Designing a nanobody against a Nocardia DUF3558 domain-containing protein

The target, a DUF3558 domain-containing protein from Nocardia: MPDDVITKIGFDPSTRKRGSDMIAEYSFLTCDFWNSNDETLQLDSGNISLDEDKQKYAGKFQSLSINGRDAIQVPQKTEADECAIDMRTKSGYFGVDIIVHTQGQLAGLKPCDHIVEAATALEPTIGKDN

The starting nanobody, numbered sequentially along its chain: QVQLVETGGGSVQAGDSLTLSCAASERLSRINAVGWYRQVPGKEREPVAALRLRRDFTNYADSVEGRFTISRDNAKNTMYLRMSSLKPEDTAVYYCAADVYRSKGDGYDYWGQGTQVTVSS

Predicted complex (target, then binder):
Amino acid sequence: MPDDVITKIGFDPSTRKRGSDMIAEYSFLTCDFWNSNDETLQLDSGNISLDEDKQKYAGKFQSLSINGRDAIQVPQKTEADECAIDMRTKSGYFGVDIIVHTQGQLAGLKPCDHIVEAATALEPTIGKDN
Amino acid sequence: QVQLVETGGGSVQAGDSLTLSCAASERLSRINAVGWYRQVPGKEREPVAALRLRRDFTNYADSVEGRFTISRDNAKNTMYLRMSSLKPEDTAVYYCAADVYRSKGDGYDYWGQGTQVTVSS
């Protein structure tokens, strides 16, 4: 993931961390970034189709288009301070999650406020034919 | 800091089921991922199962896939490992581990003290 795209959407590329839930040879890749506003950006790439993802979030998601790519937006109800956009790929979906932690919440940050902008900036990195 | 306490270990017969619990000192909403590891004396600790709490992504070691299930209960701040069709080869000390958001480094930063599981043939 290019550092300039991470910086553009408000996160620190030097905080890059591979997901610790990974056991070798699993089909999901996750990567975290955070910033000085107590927010985490979490990127997920895997082979669960967007249609399967829609079933998981039935009744909770909003359909949308990101640069012409089919996507859904999912605000997490029980965790009030998370928001996600999942974008269709050939092999599954590419997920963009923003989590706002305690200090960001106290500062009034809302995770869904910039999620479309973040997904829009990240979408080109998926590749036009994917 | 996150404290993790495993319970539910014990001695069972091959083919039995057993559920391990891992109680956390933090709300599960603050925890990014959890894992279960096991260790036989004289061997390296090996991964068994992992759960990413944000999306409930699960991963299992090949040796336990289809027999073990990792899960959680947010109201109780507790994660579980349900083990079925147990084999003598599953005998080990089982540890739960957690990764919190914004922690440094790869891997799990917090570990429990372990609980013994013994499976007799």
């Amino acid at each position: 993931m290019p550092d300039d795209v991470i910086t553009k959407i408000g996160f620190d590329p030097s905080t890059r961390k591979r997901g610790s839930d990974m056991i070798a040879e699993y089909s999901f890749l996750t990567c975290d970034f955070w910033n000085s506003n107590d927010e985490t950006l979490q990127l997920d790439s895997g082979n669960i189709s967007l249609d399967e993802d829609k079933q998981k979030y039935a009744g909770k998601f909003q359909s949308l288009s990101i640069n012409g790519r089919d996507a859904i937006q999912v605000p997490q109800k029980t965790e009030a301070d998370e928001c996600a956009i999942d974008m269709r790929t050939k092999s599954g979906y590419f997920g963009v999650d923003i989590i706002v932690h305690t200090q960001g919440q106290l500062a009034g940050l809302k995770p869904c406020d910039h999620i479309v902008e973040a997904a829009t900036a990240l979408e080109p990195t998926i590749g036009k034919d994917n | 800091q996150v404290q993790l306490v495993e319970t539910g270990g014990g001695s069972v017969q091959a083919g039995d089921s057993l559920t391990l619990s891992c109680a956390a000192s933090e709300r599960l909403s603050r925890i990014n991922a959890v894992g279960w590891y096991r260790q036989v004396p004289g061997k390296e600790r090996e991964p068994v199962a992992a759960l990413r709490l944000r999306r409930d992504f699960t991963n299992y070691a090949d040796s336990v896939e289809g027999r073990f299930t990792i899960s959680r209960d947010n109201a109780k701040n507790t994660m579980y490992l349900r083990m079925s069709s147990l084999k003598p080869e599953d005998t080990a000390v089982y540890y739960c581990a957690a990764d919190v958001y914004r922690s440094k480094g790869d891997g799990y930063d917090y570990w429990g003290q372990g609980t013994q599981v013994t499976v007799s043939s």

Every structure and binding outcome described here is a computational prediction, not a measurement.

Is the R102G variant worse at binding the target than the starting design? No, it is predicted to be better. In the binder's CDR3, R102 lies against target W34 and forms a salt bridge with target D38. Glycine only grazes W34, but binder R30 takes over the salt bridge and also contacts target H101. This rearrangement may outweigh two hydrogen bonds lost elsewhere. The variant becomes the parent for further mutations.

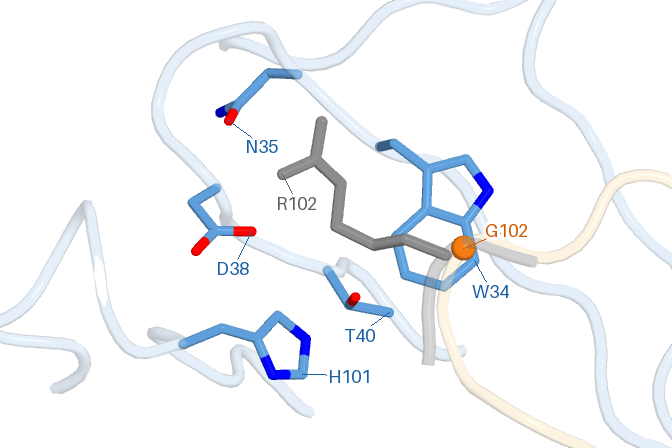
R102G near target W34, D38 and H101, with the old side chain gray, the new one orange and target residues blue. Here and below, any dashes link polar atoms that lie close in one sampled model; the text follows the consensus of the predictions, so the two can differ.

Is there any binding benefit from R30S+L53I+D106G+Y108F? None, the set is a predicted liability. In CDR1, serine gives up R30's contacts with target D38 and H101, while I53 in CDR2 only brushes target K77. In CDR3, G106 loses hold of target R18, and the ring at 108 moves from target S20 to I23 as the binder repositions. No one mutation can be blamed, and the parent stays.

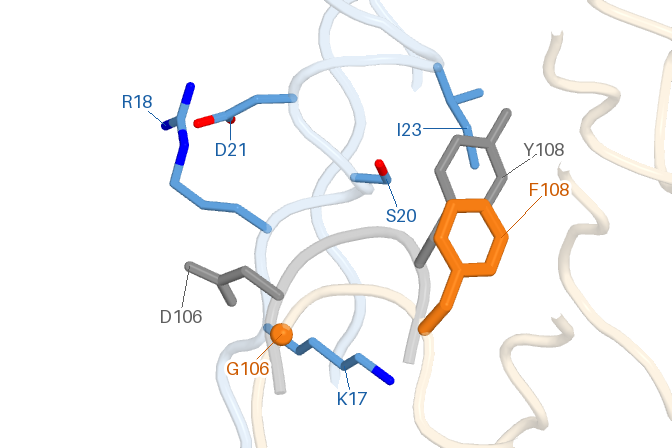
Y108F and D106G, with target K17, R18, S20 and I23.

How does D106S change affinity for the target? It probably lowers it. Binder D106 rests against target R18 and hydrogen-bonds to its backbone, whereas the shorter, uncharged serine makes no lasting contact. New hydrogen bonds from binder R52 and G107 to target S20 apparently do not compensate, so D106 stays.

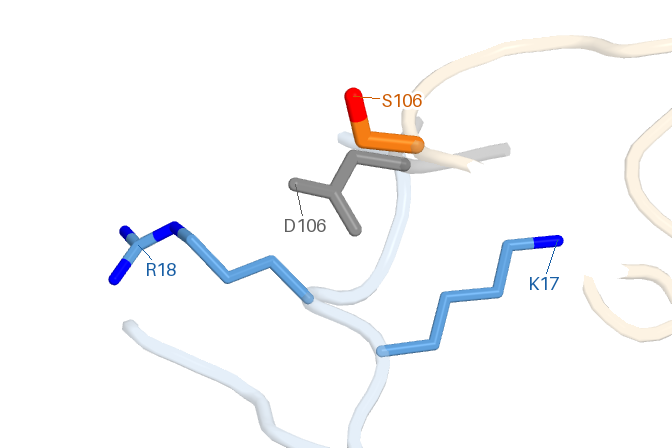
D106S beside target K17 and R18.

Does the S103D variant lose affinity for the target? Yes, the model predicts a loss. Binder S103, in CDR3, hydrogen-bonds to target K17 through its side chain. An aspartate might seem a natural partner for lysine, but it bonds only through its backbone and forms no salt bridge. The small hydroxyl seems better placed, and serine is kept.

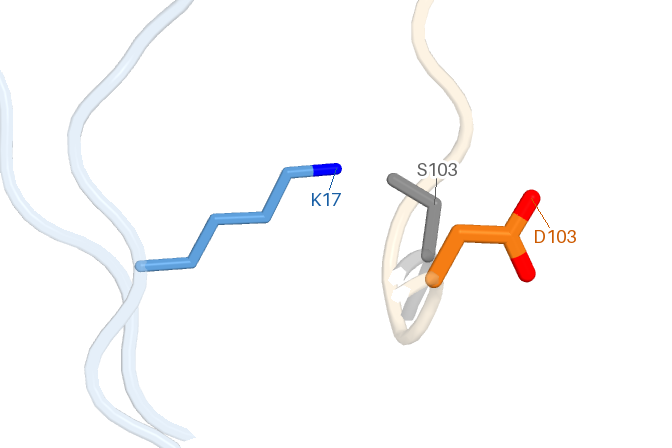
S103D beside target K17.

How does Y108F on its own alter the way the binder recognises the target? Predicted recognition improves. Both rings lie against target S20, so the tyrosine hydroxyl appears dispensable. Binder R52 also gains a hydrogen bond to the backbone of target F28, which may help, although the local contacts do not explain the gain. Y108F joins R102G in the parent.

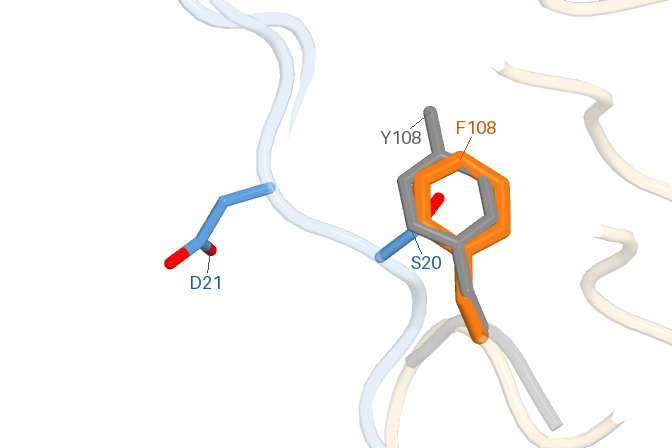
Y108F beside target S20 and D21.

What would you predict for target engagement with A50M+R52H+D99Y+Y101N? Probably much weaker engagement. In the parent's CDR2, A50 touches target M22, and R52 hydrogen-bonds to target S20, F28 and T30. In CDR3, D99 pairs with target K17, and Y101 rests on target T40, I99 and H101. With all four replaced, the model cannot place the binder reliably, so their separate effects are unknown. The set is dropped.

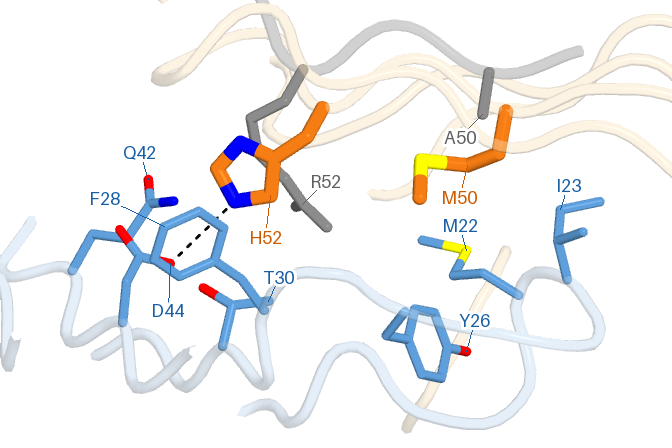
R52H and A50M, with target M22, F28, T30 and Q42.

Is the D106G variant worse at binding the target than the parent? Yes, it is predicted to be far worse. Glycine loses the aspartate's contacts with target R18, and neighbouring binder G107 loses its backbone hydrogen bond to the same residue. Together with the serine result, this suggests that D106 secures CDR3 against the target loop. It is retained.

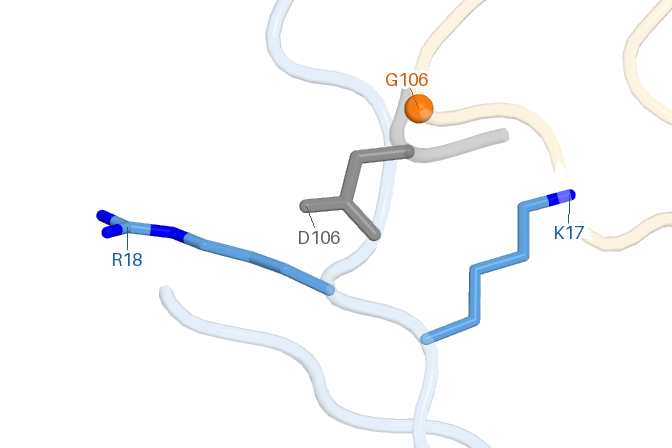
D106G beside target K17 and R18.

Does R30Q+N32Q+R52M+F108Q bring any binding benefit? No, it is a large predicted liability. In CDR1, Q30 keeps contact with target H101 but loses the salt bridge to D38, while Q32 adds a hydrogen bond to target D32. Binder M52 trades arginine's hydrogen bonds for nonpolar contacts, and Q108 leaves target S20. The binder settles differently and CDR3 loses contacts with target R18, a plausible cost of the combination. The parent is unchanged.

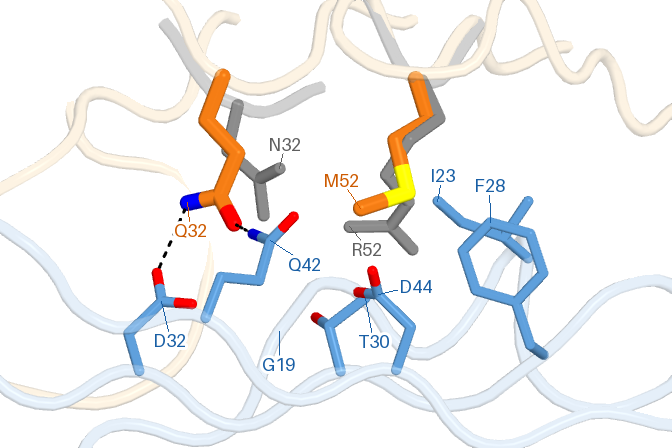
R52M and N32Q, with target I23, F28, T30, D32 and Q42.

How does R30V+D56G+F57Y+K104Q change affinity for the target? It probably raises it. In CDR2, Y57 keeps phenylalanine's contacts with target F28 and I48, adds one with target K56, and uses its hydroxyl to hydrogen-bond to target Y93. Binder R55 now lies against Y93 too. Meanwhile V30 and G56 give up salt bridges to target D38 and K77 respectively, and binder position 104 makes no lasting contact before or after. The tyrosine is a tempting explanation, but this variant does not isolate it. All four mutations enter the parent.

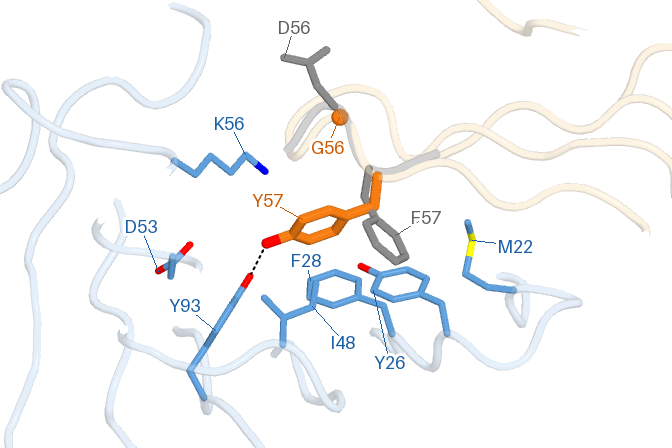
F57Y and D56G, with target F28, I48, K56 and Y93.

Does the N32Q+R55N+Y57W+T58N variant lose affinity for the target? Yes, a large loss is predicted. In the parent, R55 in CDR2 forms salt bridges with target D44, D86 and D97, which a short, neutral asparagine cannot do. Tryptophan removes the hydroxyl that binder Y57 offers target Y93. Binder N32 bonds to target Q42, while binder T58 hardly contacts anything. No reliable complex emerges to show which change matters most, and none is kept.

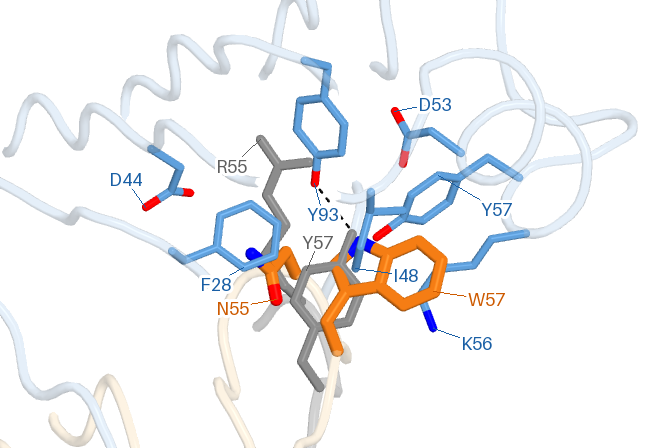
R55N and Y57W, with target F28, D44, K56 and Y93.

How does R27S+R52V+Y57V+G105Q alter recognition of the target? In the model, it worsens greatly. In CDR1, S27 loses arginine's hydrogen bond to target T102. Both new valines still touch target F28, but binder V57 no longer reaches target I48, K56 or Y93. Binder Q105, like the glycine, only skims target K17. Binder N59 also lets go of target M22 and A24, suggesting a looser CDR2. The parent stands.

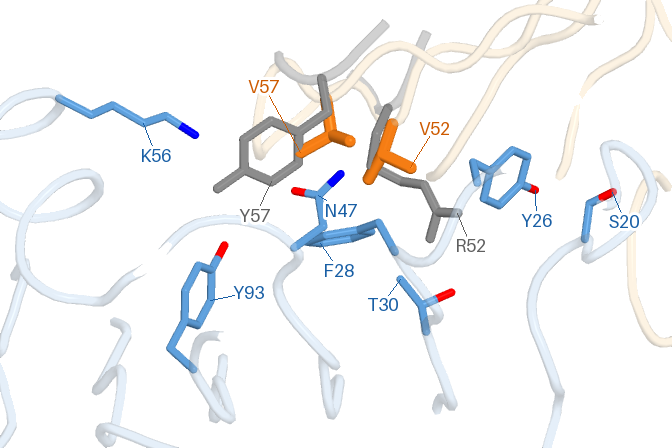
Y57V and R52V, with target F28, T30, K56 and Y93.

What is the expected consequence of S29D+R52L+Y57R+S103E for target engagement? Probably weaker engagement. Binder D29, in CDR1, puts a negative charge near target D81. Binder L52 loses contact with target F28, and binder E103 lacks serine's hydrogen bond to target K17. Binder R57 keeps F28 and Y93 as partners and gains a salt bridge to target D44, but loses target I48 and K56. The new charge pair evidently does not rescue the set, which is discarded.

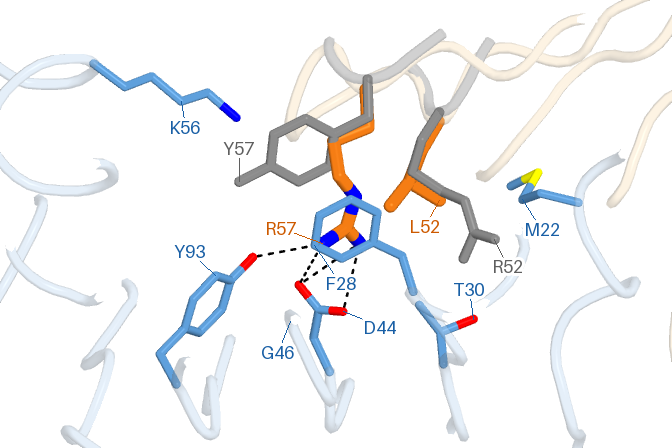
Y57R and R52L, with target F28, T30, D44 and Y93.

Is the R55Y variant a worse binder than the parent? Yes, far worse by prediction. Besides pairing with three target aspartates, binder R55 lies against target F28, K77 and Y93 and hydrogen-bonds to Y93. Tyrosine offers bulk and a hydroxyl but no positive charge, and the model finds no dependable placement for the binder. The acidic cluster probably needs that charge, so R55 remains.

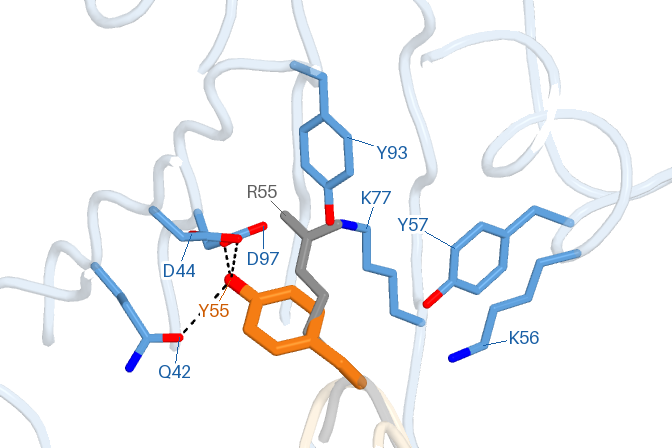
R55Y among target D44, K77, Y93 and D97.

Is anything gained in binding from Y57I? No, it is a predicted liability. Isoleucine still touches target F28 but loses target I48, K56 and the hydrogen bond to Y93, while binder N59 slips off target M22 and A24. A branched hydrophobic side chain seems to lack the reach of tyrosine, which is kept.

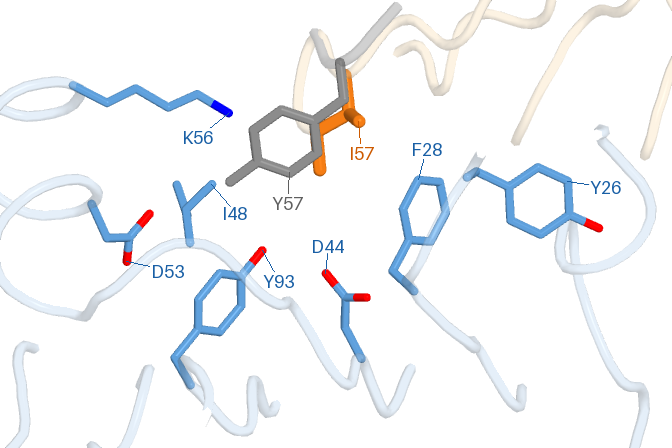
Y57I among target F28, I48, K56 and Y93.

How does R55M change affinity for the target? It probably lowers it sharply. Methionine resembles arginine's flexible stem and would remove a positive charge near target K77, but it cannot form salt bridges with target D44, D86 and D97. No trustworthy complex is modelled, suggesting that the stem alone is not enough. The parent keeps R55.

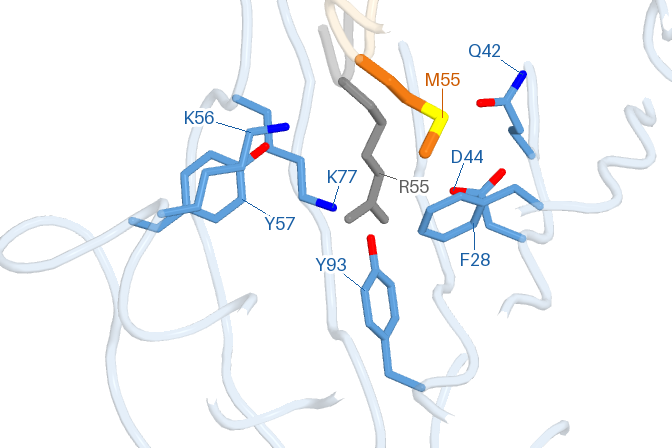
R55M among target F28, D44, K77 and Y93.

Does the R27Q+S29R+R55K+Y57F variant lose affinity for the target? Yes, the predicted loss is large. The CDR1 mutations replace a hydrogen-bond partner of target T102 and put a long side chain near target E79, D81 and H101. Binder F57 lacks the hydroxyl for target Y93, and binder K55 keeps the charge but not arginine's broad, forked tip. The model gives no reliable arrangement, and with four changes the lysine cannot be singled out. None is carried forward.

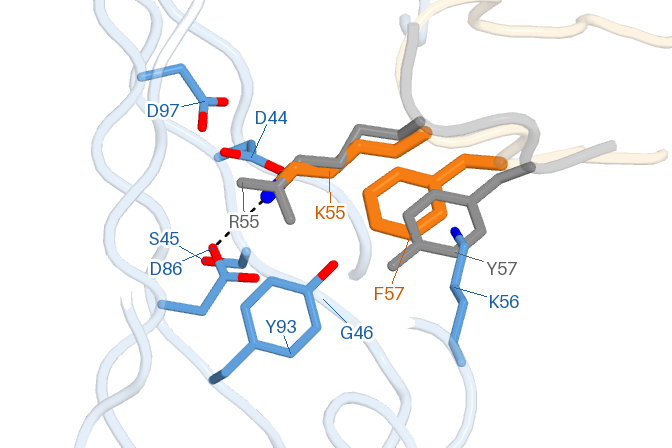
R55K and Y57F, with target D44, D86, Y93 and D97.

How does N32E alter the way the binder recognises the target? Predicted recognition becomes much worse. Glutamate keeps the hydrogen bond from this CDR1 position to target Q42 but brings a negative charge close to target D32. Repulsion is a likely cause, and binder R55 and N59 also lose some packing. N32 stays.

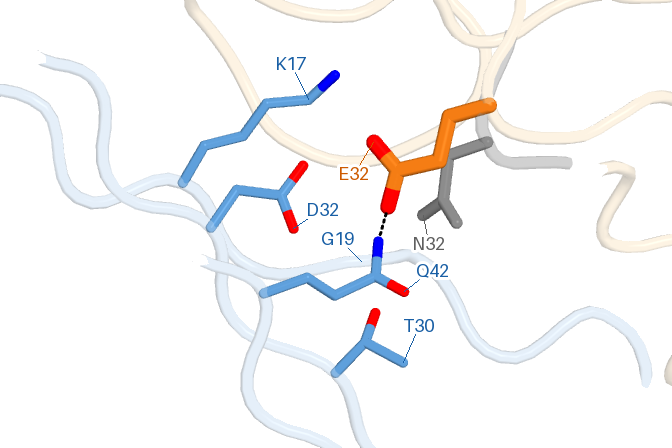
N32E beside target D32 and Q42.

The best design carries R30V+D56G+F57Y+R102G+K104Q+Y108F and is predicted to bind far better than the start, with a confidently modelled interface.

Its sequence: QVQLVETGGGSVQAGDSLTLSCAASERLSVINAVGWYRQVPGKEREPVAALRLRRGYTNYADSVEGRFTISRDNAKNTMYLRMSSLKPEDTAVYYCAADVYGSQGDGFDYWGQGTQVTVSS

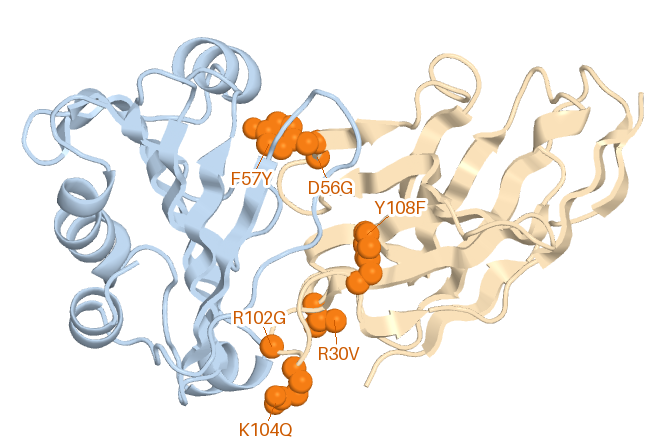
The final complex, with the target pale blue, the binder pale orange and side chains that differ from the start as orange spheres.

The predictions favor a binder anchored by CDR2, with arginine at 55 facing target D44, D86 and D97, and tyrosine at 57 spanning target F28, I48, K56 and Y93. Binder R54 adds salt bridges to target D81 and E82, though it was never varied. In CDR3, they favor aspartate at 106 against target R18, serine at 103 for target K17, phenylalanine at 108 on target S20, and glycine over arginine at 102. Binder D99 and D109 pair with target K17 and binder Y101 covers target T40, I99 and H101, but none was tested alone. In CDR1, a neutral asparagine at 32 suits target Q42.

The changes to avoid, by these predictions, are removing the charge at binder position 55, putting a short aliphatic residue at 57, trimming the aspartate at 106, and adding an acid at 32 or 103.